# A nanobody against an ArsR family transcriptional regulator

The surface this nanobody covers is mostly helix, with a little strand beside it, and belongs to an ArsR family transcriptional regulator. Every structure and binding effect described here is a computed prediction, and none was measured in a laboratory.

The target, possibly one domain of the protein: MIVVPDKTMKLKYSIIGAGSRILKELDTPQTVSSLWEKVRHSDEVGTFDKYVLILDFLYALGLIEFKEGLLKKVNKNDKEGQMR

The starting nanobody: QVQLQESGGGLVQPGGSLRLSCAASGSTESIKSVGWYRQVPGKERELVATIIGEDIKIFADSARGRFTISRGNAKNTVYLQMNNLKPEDTAVYYCWSRAISDTIIETWGQGTQVTVSS

Structure prediction before any mutation:
Amino acid sequence: MIVVPDKTMKLKYSIIGAGSRILKELDTPQTVSSLWEKVRHSDEVGTFDKYVLILDFLYALGLIEFKEGLLKKVNKNDKEGQMR
Amino acid sequence: QVQLQESGGGLVQPGGSLRLSCAASGSTESIKSVGWYRQVPGKERELVATIIGEDIKIFADSARGRFTISRGNAKNTVYLQMNNLKPEDTAVYYCWSRAISDTIIETWGQGTQVTVSS
């Protein structure tokens, strides 16, 4: 899987940085709304539209999953072999 | 709420090209990710390419360098340009989208057959 930078490296790096911030908050599974409330005031996230882009990015990379109404971080190794 | 309509599949010789189209309609304002999966009978669907927002693109290794993904002028249409097609690209190609709100909803198109025959 390859992520191709296109027009603006600033936007891409901003989403990658914000993605790391969101992954740290997902040490505890939680709803889309709960996570939004924790990160919405971060300069890196800013708006709900950008929050959704970040979630889509993490989802496409296989780093998060949505199960039973909760966002969860995908654990390396011990979850990859038993997921999906 | 969201409907995806695919077109552009068909029969092509190895080395040929096809352009798949996916048109999204309905409540599309929360859709930020649109993409393509493909499925060979008896196997699981696999990601081919996705476009997130305006221009963030993710490709499977099998598609890298041969396929491109783009949005149309109306922004509710996504194209998959497939070049240098190989017999192993033969599959049903599904358009797929994700809408995120207070939950996450994935929508799939009906699928379009791509056949690369030597």

Numbering runs sequentially along each chain, with no antibody scheme. All changes are made in the binder, and each round is compared with the running best, initially the starting design.

## The three CDR loops

The starting design cannot be placed reliably on the target, so its residues have no contacts we can assign. Are I52S and D55L in CDR2, with I104V in CDR3, a downgrade? Yes, predicted binding falls. The variant has no reliable placement either, so contacts cannot say why.

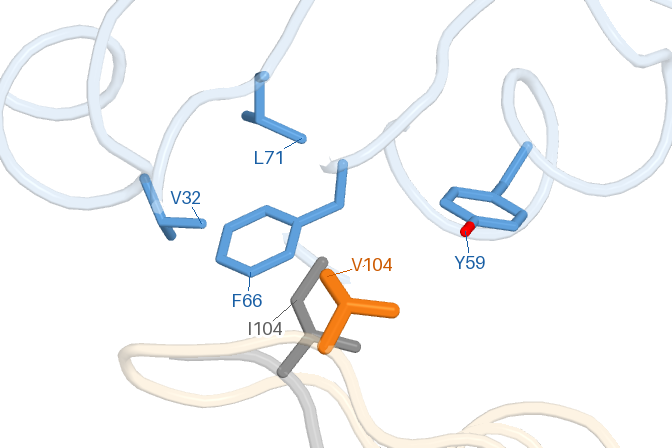
I104V near target Val32, Tyr59, Phe66 and Leu71, with the old side chain gray, the new one orange and the target's residues blue. These views use one predicted model apiece and draw its polar contacts as dashes; a bond that most other predictions lack is treated as absent in the text.

Should K32H in CDR1, with G53M and F59M in CDR2, go forward into affinity maturation? No; they seem to undermine predicted binding. The pose remains uncertain, and we cannot single out a cause.

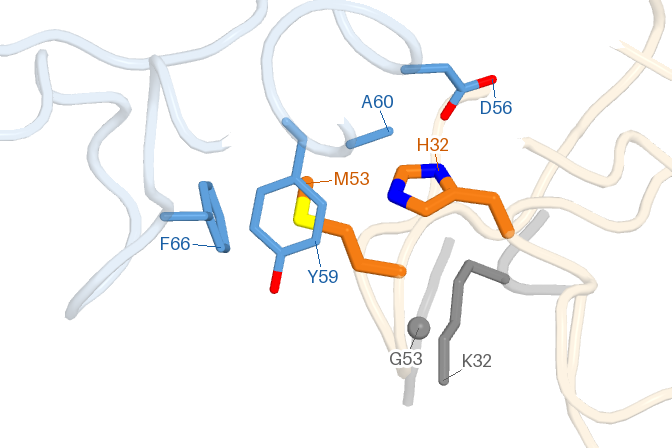
K32H and G53M near target Asp56, Tyr59, Ala60 and Phe66, with the old binder laid onto the new pose.

Is S33D, which puts a negative charge into CDR1, a favourable change? No, it is predicted to be unfavourable. Charge repulsion is possible, but no dependable pose confirms it.

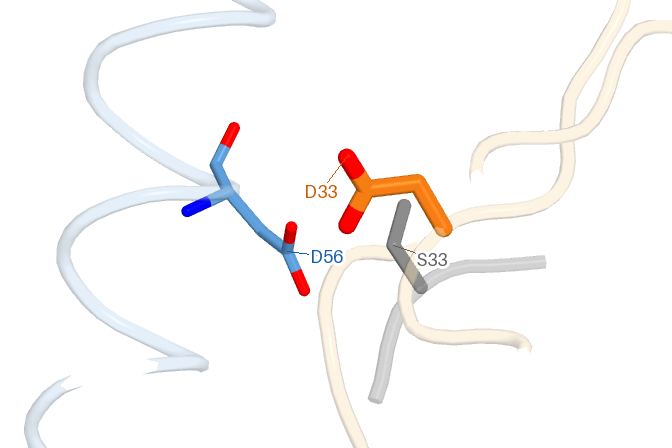
S33D near target Asp56.

Would K32Y in CDR1, with R98I and I100Y in CDR3, improve on the running best? No, they are a predicted step backward. Trading two positive charges for a more hydrophobic surface still yields no settled interface.

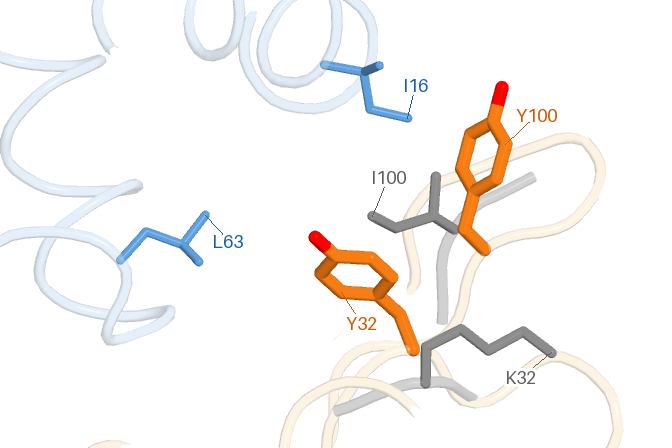
I100Y and K32Y near target Ile16 and Leu63, with the old binder laid onto the new pose.

Should we expect a boost from E54D, which shortens an acidic side chain in CDR2? No, expect about the same binding. Asp54 makes no lasting contact with the target, which may be why, and the change is not kept.

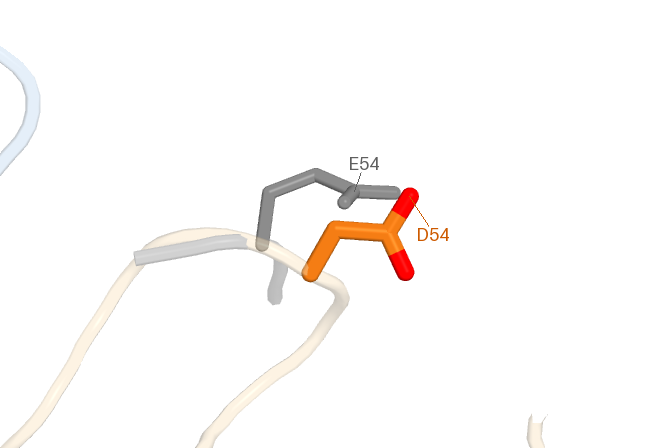
E54D, with no target residue close enough to be drawn.

Is I56F, an aromatic ring in place of a branched CDR2 side chain, a downgrade? Yes, the prediction is worse. With neither version firmly placed, the reason stays open.

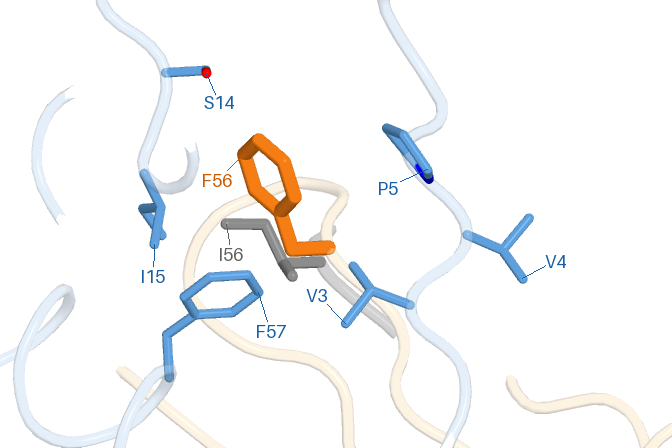
I56F near target Val3, Val4, Pro5, Ser14, Ile15 and Phe57.

Does D102N, which removes a charge from CDR3, deserve a place in maturation? It is optional; predicted binding seems unaffected. Asn102 only grazes target Val32 and Ser33, probably too lightly to matter, and the starting design stays.

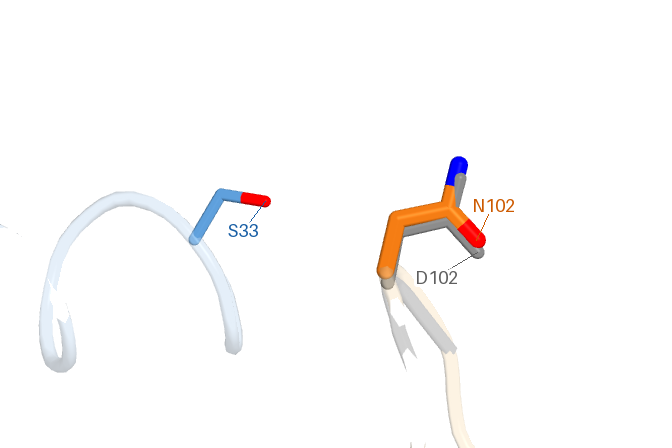
D102N near target Ser33.

## CDR2 and CDR1

Is I52T, which puts a smaller, more polar residue into CDR2 of the still unplaced binder, favourable? Yes, it is predicted to be, and it becomes the running best. We now have a pose to read, in which Thr52 brushes target Asp56 and Ala60. Such light contacts do not explain the gain by themselves.

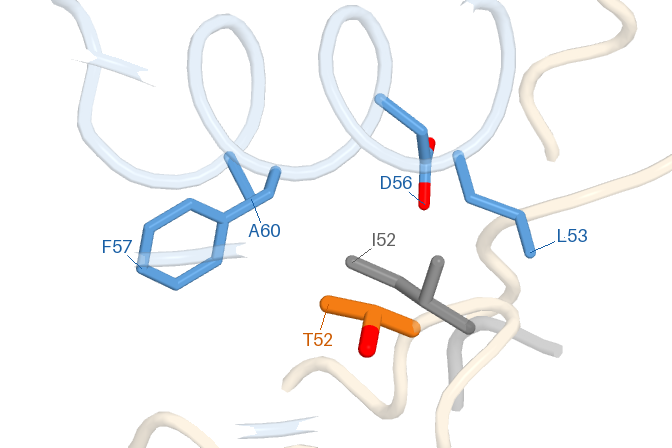
I52T near target Leu53, Asp56, Phe57 and Ala60.

The binder's Ile58, in CDR2, rests against target Ala60. Would I58E be an improvement? No, it is a large predicted step backward. The pose becomes unreliable, probably because a carboxylate pressed against alanine's methyl group gives up water and gains no partner.

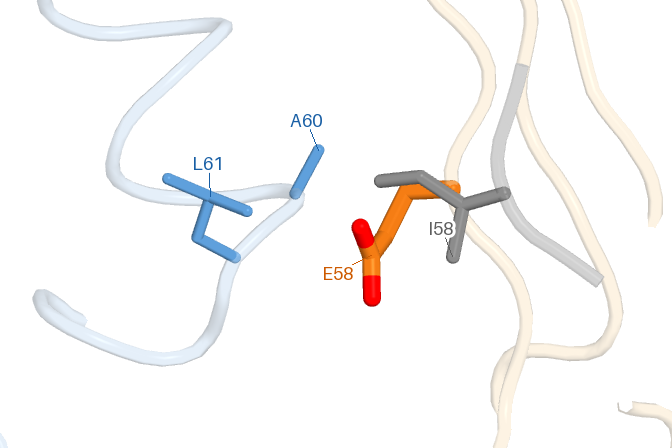
I58E near target Ala60 and Leu61.

The binder's Lys32, in CDR1, lies against target Val52 and Asp56. Should K32S boost binding? No, expect little change. Ser32 hydrogen-bonds to target Asp56 and the pose shifts. Binder Thr52, Ile56 and Ile104 gain packing with target Asp56, Leu53 and Val32, respectively, while binder Glu54, Ile56 and Ile100 lose it with target Ile15, Phe57 and Asp56. Gains and losses may cancel, and the running best stands.

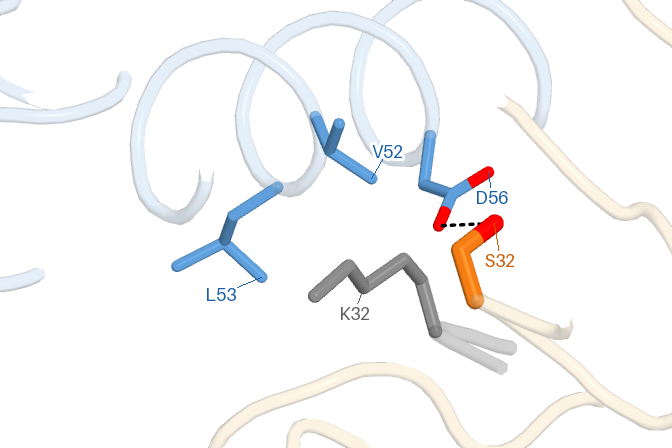
K32S near target Val52, Leu53 and Asp56.

## CDR3 and CDR1

The binder's Ile104, in CDR3, nestles against target Tyr59 and Phe66. Should we consider I104E a downgrade? Yes, a severe one in the prediction. No trustworthy pose remains, likely because aromatic faces suit a hydrocarbon side chain much better than a negative charge.

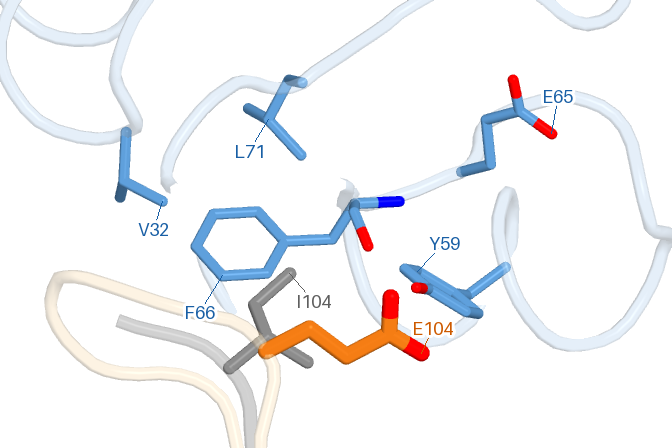
I104E near target Val32, Tyr59, Glu65, Phe66 and Leu71, with the variant laid onto the earlier design's pose.

In CDR1, Lys32 meets target Val52 and Asp56, and the binder's Ser33 hydrogen-bonds to that same aspartate. In CDR3, Asp102 skims target Val32 and Ser33. Should K32S, S33A and D102S go into maturation together? Yes; they seem to boost predicted binding, and all three are carried forward.

Ser32 now supplies the hydrogen bond to target Asp56, Ala33 sits against that residue, and Ser102 still only skims the surface. As the pose shifts, binder Thr52 settles onto target Asp56 and Ile104 reaches target Val32 and Leu71, while the same contacts are lost as with K32S alone. Since that single change was neutral, the gain presumably needs S33A, D102S or both.

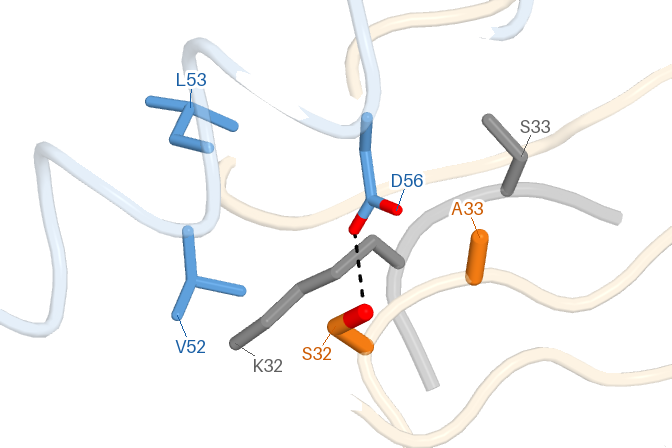
K32S and S33A near target Val52, Leu53 and Asp56.

## Around the target's Asp56

In CDR2, Asp55 brushes target Lys7, Ile58 lies against target Ile2 and Ala60, and Phe59 grazes target Ile2. Are D55N, I58L and F59L favourable? No, they are predicted to be strongly unfavourable, and the binder loses its defined position. Leucine branches differently from isoleucine and may fit poorly at 58, but this round cannot separate the three changes.

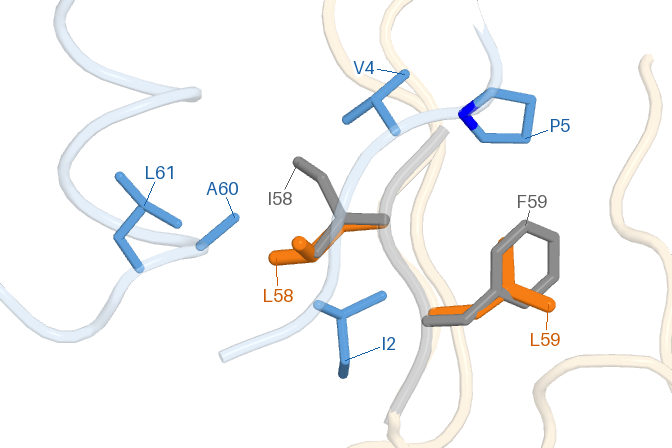
I58L and F59L near target Ile2, Val4, Pro5, Ala60 and Leu61, with the variant laid onto the earlier design's pose.

The binder's Thr52 leans on target Asp56. In CDR3, Ala99 has no persistent contact and Glu106 just reaches target Tyr59. Would T52I, A99V and E106D improve on the running best? Yes, an improvement is predicted, and this variant takes over.

Ile52 spans target Leu53, Asp56 and Phe57, while neither Val99 nor Asp106 holds a contact. The pose shifts, bringing the binder's framework Leu47 onto target Ala60 and its Ile58 onto target Phe57. Binder Arg98 loses a salt bridge with target Asp56, and Ile104 leaves target Tyr59 and Leu71. Broader hydrophobic packing is a plausible reason, though no change is isolated. Threonine beat isoleucine at 52 earlier, so the preference may depend on the surrounding residues.

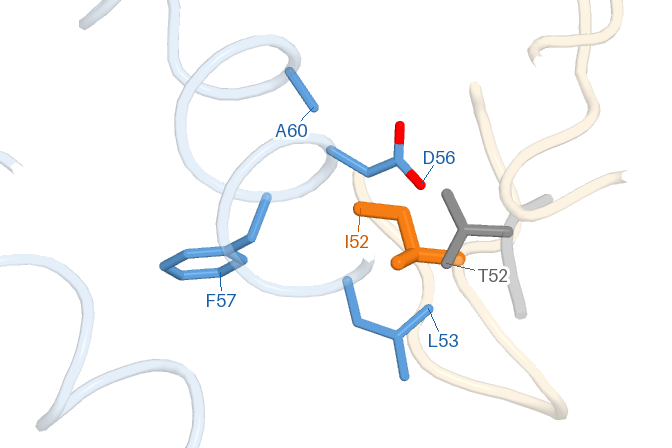
T52I near target Leu53, Asp56, Phe57 and Ala60.

The binder's Ser32 hydrogen-bonds to target Asp56, with Ala33 tucked against it, while Ser101 in CDR3 lightly meets target Val32 and Phe48. Should we expect S32K, A33S and S101G to boost binding? No, expect a steep decline, with no credible pose. Lys32 and Ser33 were tolerated in an earlier pose, so they may not suit this one, or glycine may loosen CDR3.

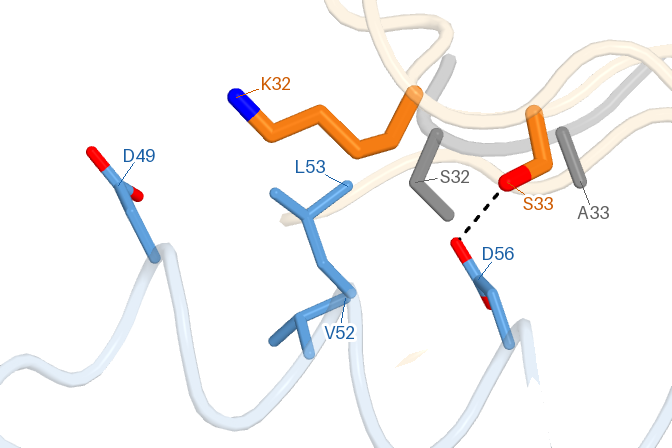
S32K and A33S near target Asp49, Val52, Leu53 and Asp56.

## The hydrophobic patches and their neighbours

The binder's Asp55 grazes target Thr8 and Lys12, Ile58 covers target Phe57 and Ala60, and Ile104 bridges target Val32 and Phe66. Do D55E, I58T and I104L amount to a downgrade? Yes, predicted binding is weaker. Glu55 brushes only target Thr8, Thr58 keeps both partners, and Leu104 retains only target Phe66. Binder Arg98 regains its salt bridge with target Asp56, but that apparently does not offset the other changes, perhaps because the hydrophobic fit is poorer.

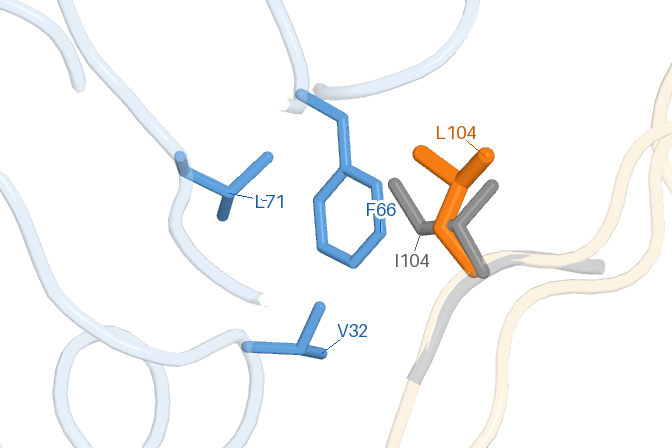
I104L near target Val32, Phe66 and Leu71.

The binder's Ala33 touches target Asp56, and Ile52 lies across target Leu53, Asp56 and Phe57. Ile100, in CDR3, sits among target Val32, Val52 and Leu55. Should A33D, I52M and I100G go into maturation? No; they seem to undermine predicted binding badly, and the pose is no longer dependable. Asp33 would face another acid, and it also did poorly alone in the starting design. Glycine removes a well-packed side chain and methionine is more flexible than isoleucine, so any of the three may contribute.

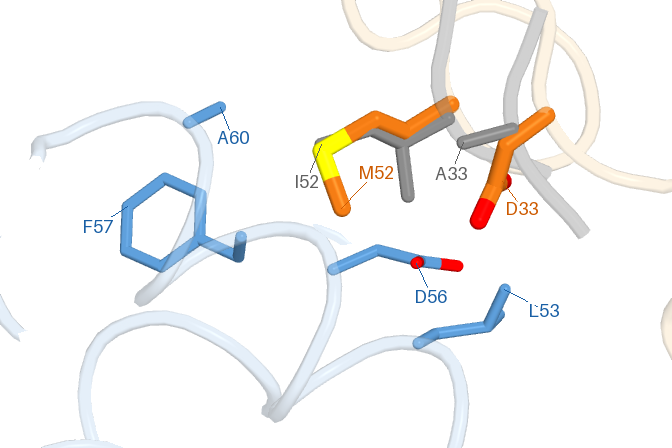
I52M and A33D near target Leu53, Asp56, Phe57 and Ala60, with the variant laid onto the earlier design's pose.

The binder's Ser32 and Ala33 both meet target Asp56, the first through a hydrogen bond, and Ile58 rests on target Phe57 and Ala60. Are S32N, A33H and I58Y favourable? No, they are predicted to be very unfavourable. No convincing placement survives. All three side chains grow, so crowding is a reasonable guess.

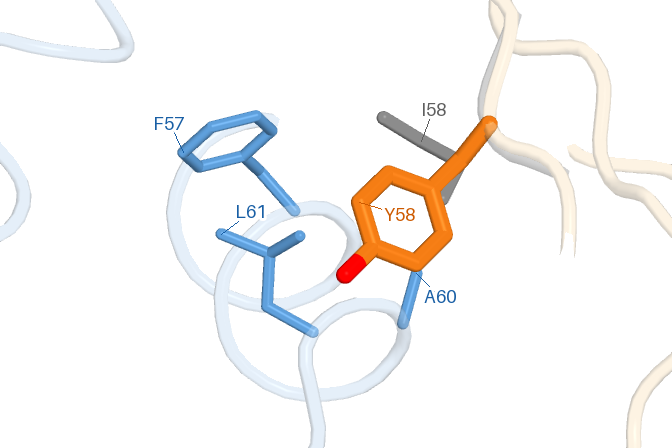
I58Y near target Phe57, Ala60 and Leu61, with the variant laid onto the earlier design's pose.

## The whole interface

The best design overall comes from the round with T52I, A99V and E106D: QVQLQESGGGLVQPGGSLRLSCAASGSTESISAVGWYRQVPGKERELVATIIGEDIKIFADSARGRFTISRGNAKNTVYLQMNNLKPEDTAVYYCWSRVISSTIIDTWGQGTQVTVSS

It differs from the start by K32S, S33A, A99V, D102S and E106D, with position 52 back at isoleucine. It is predicted to bind far better than the start, although the modelled interface is only moderately certain.

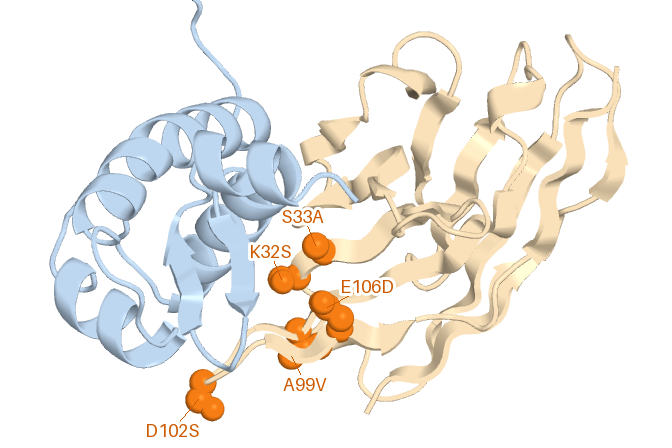
The whole final complex, with the target pale blue, the binder pale orange and the side chains that differ from the start as orange spheres.

So what does this target want? The predictions favour small binder residues around its Asp56, with Ser32 offering a hydrogen bond and Ala33 fitting alongside. They favour branched hydrophobic side chains around that centre: binder Ile52 on target Leu53 and Phe57, Ile58 on target Phe57 and Ala60, Ile100 on target Val32, Val52 and Leu55, and Ile104 on target Val32 and Phe66. Binder Leu47, Ile56 and Arg98 add packing against target Ala60, Lys12 and Tyr59, respectively, and the best design manages without the Arg98 salt bridge.

The clearest things to avoid, according to the predictions, are acidic residues at binder positions 33, 58 and 104, each of which did poorly alone. Grouped changes also argue, less firmly, against bulk at 32 and 33, glycine in CDR3, and even conservative replacements for the isoleucines at 58 and 104.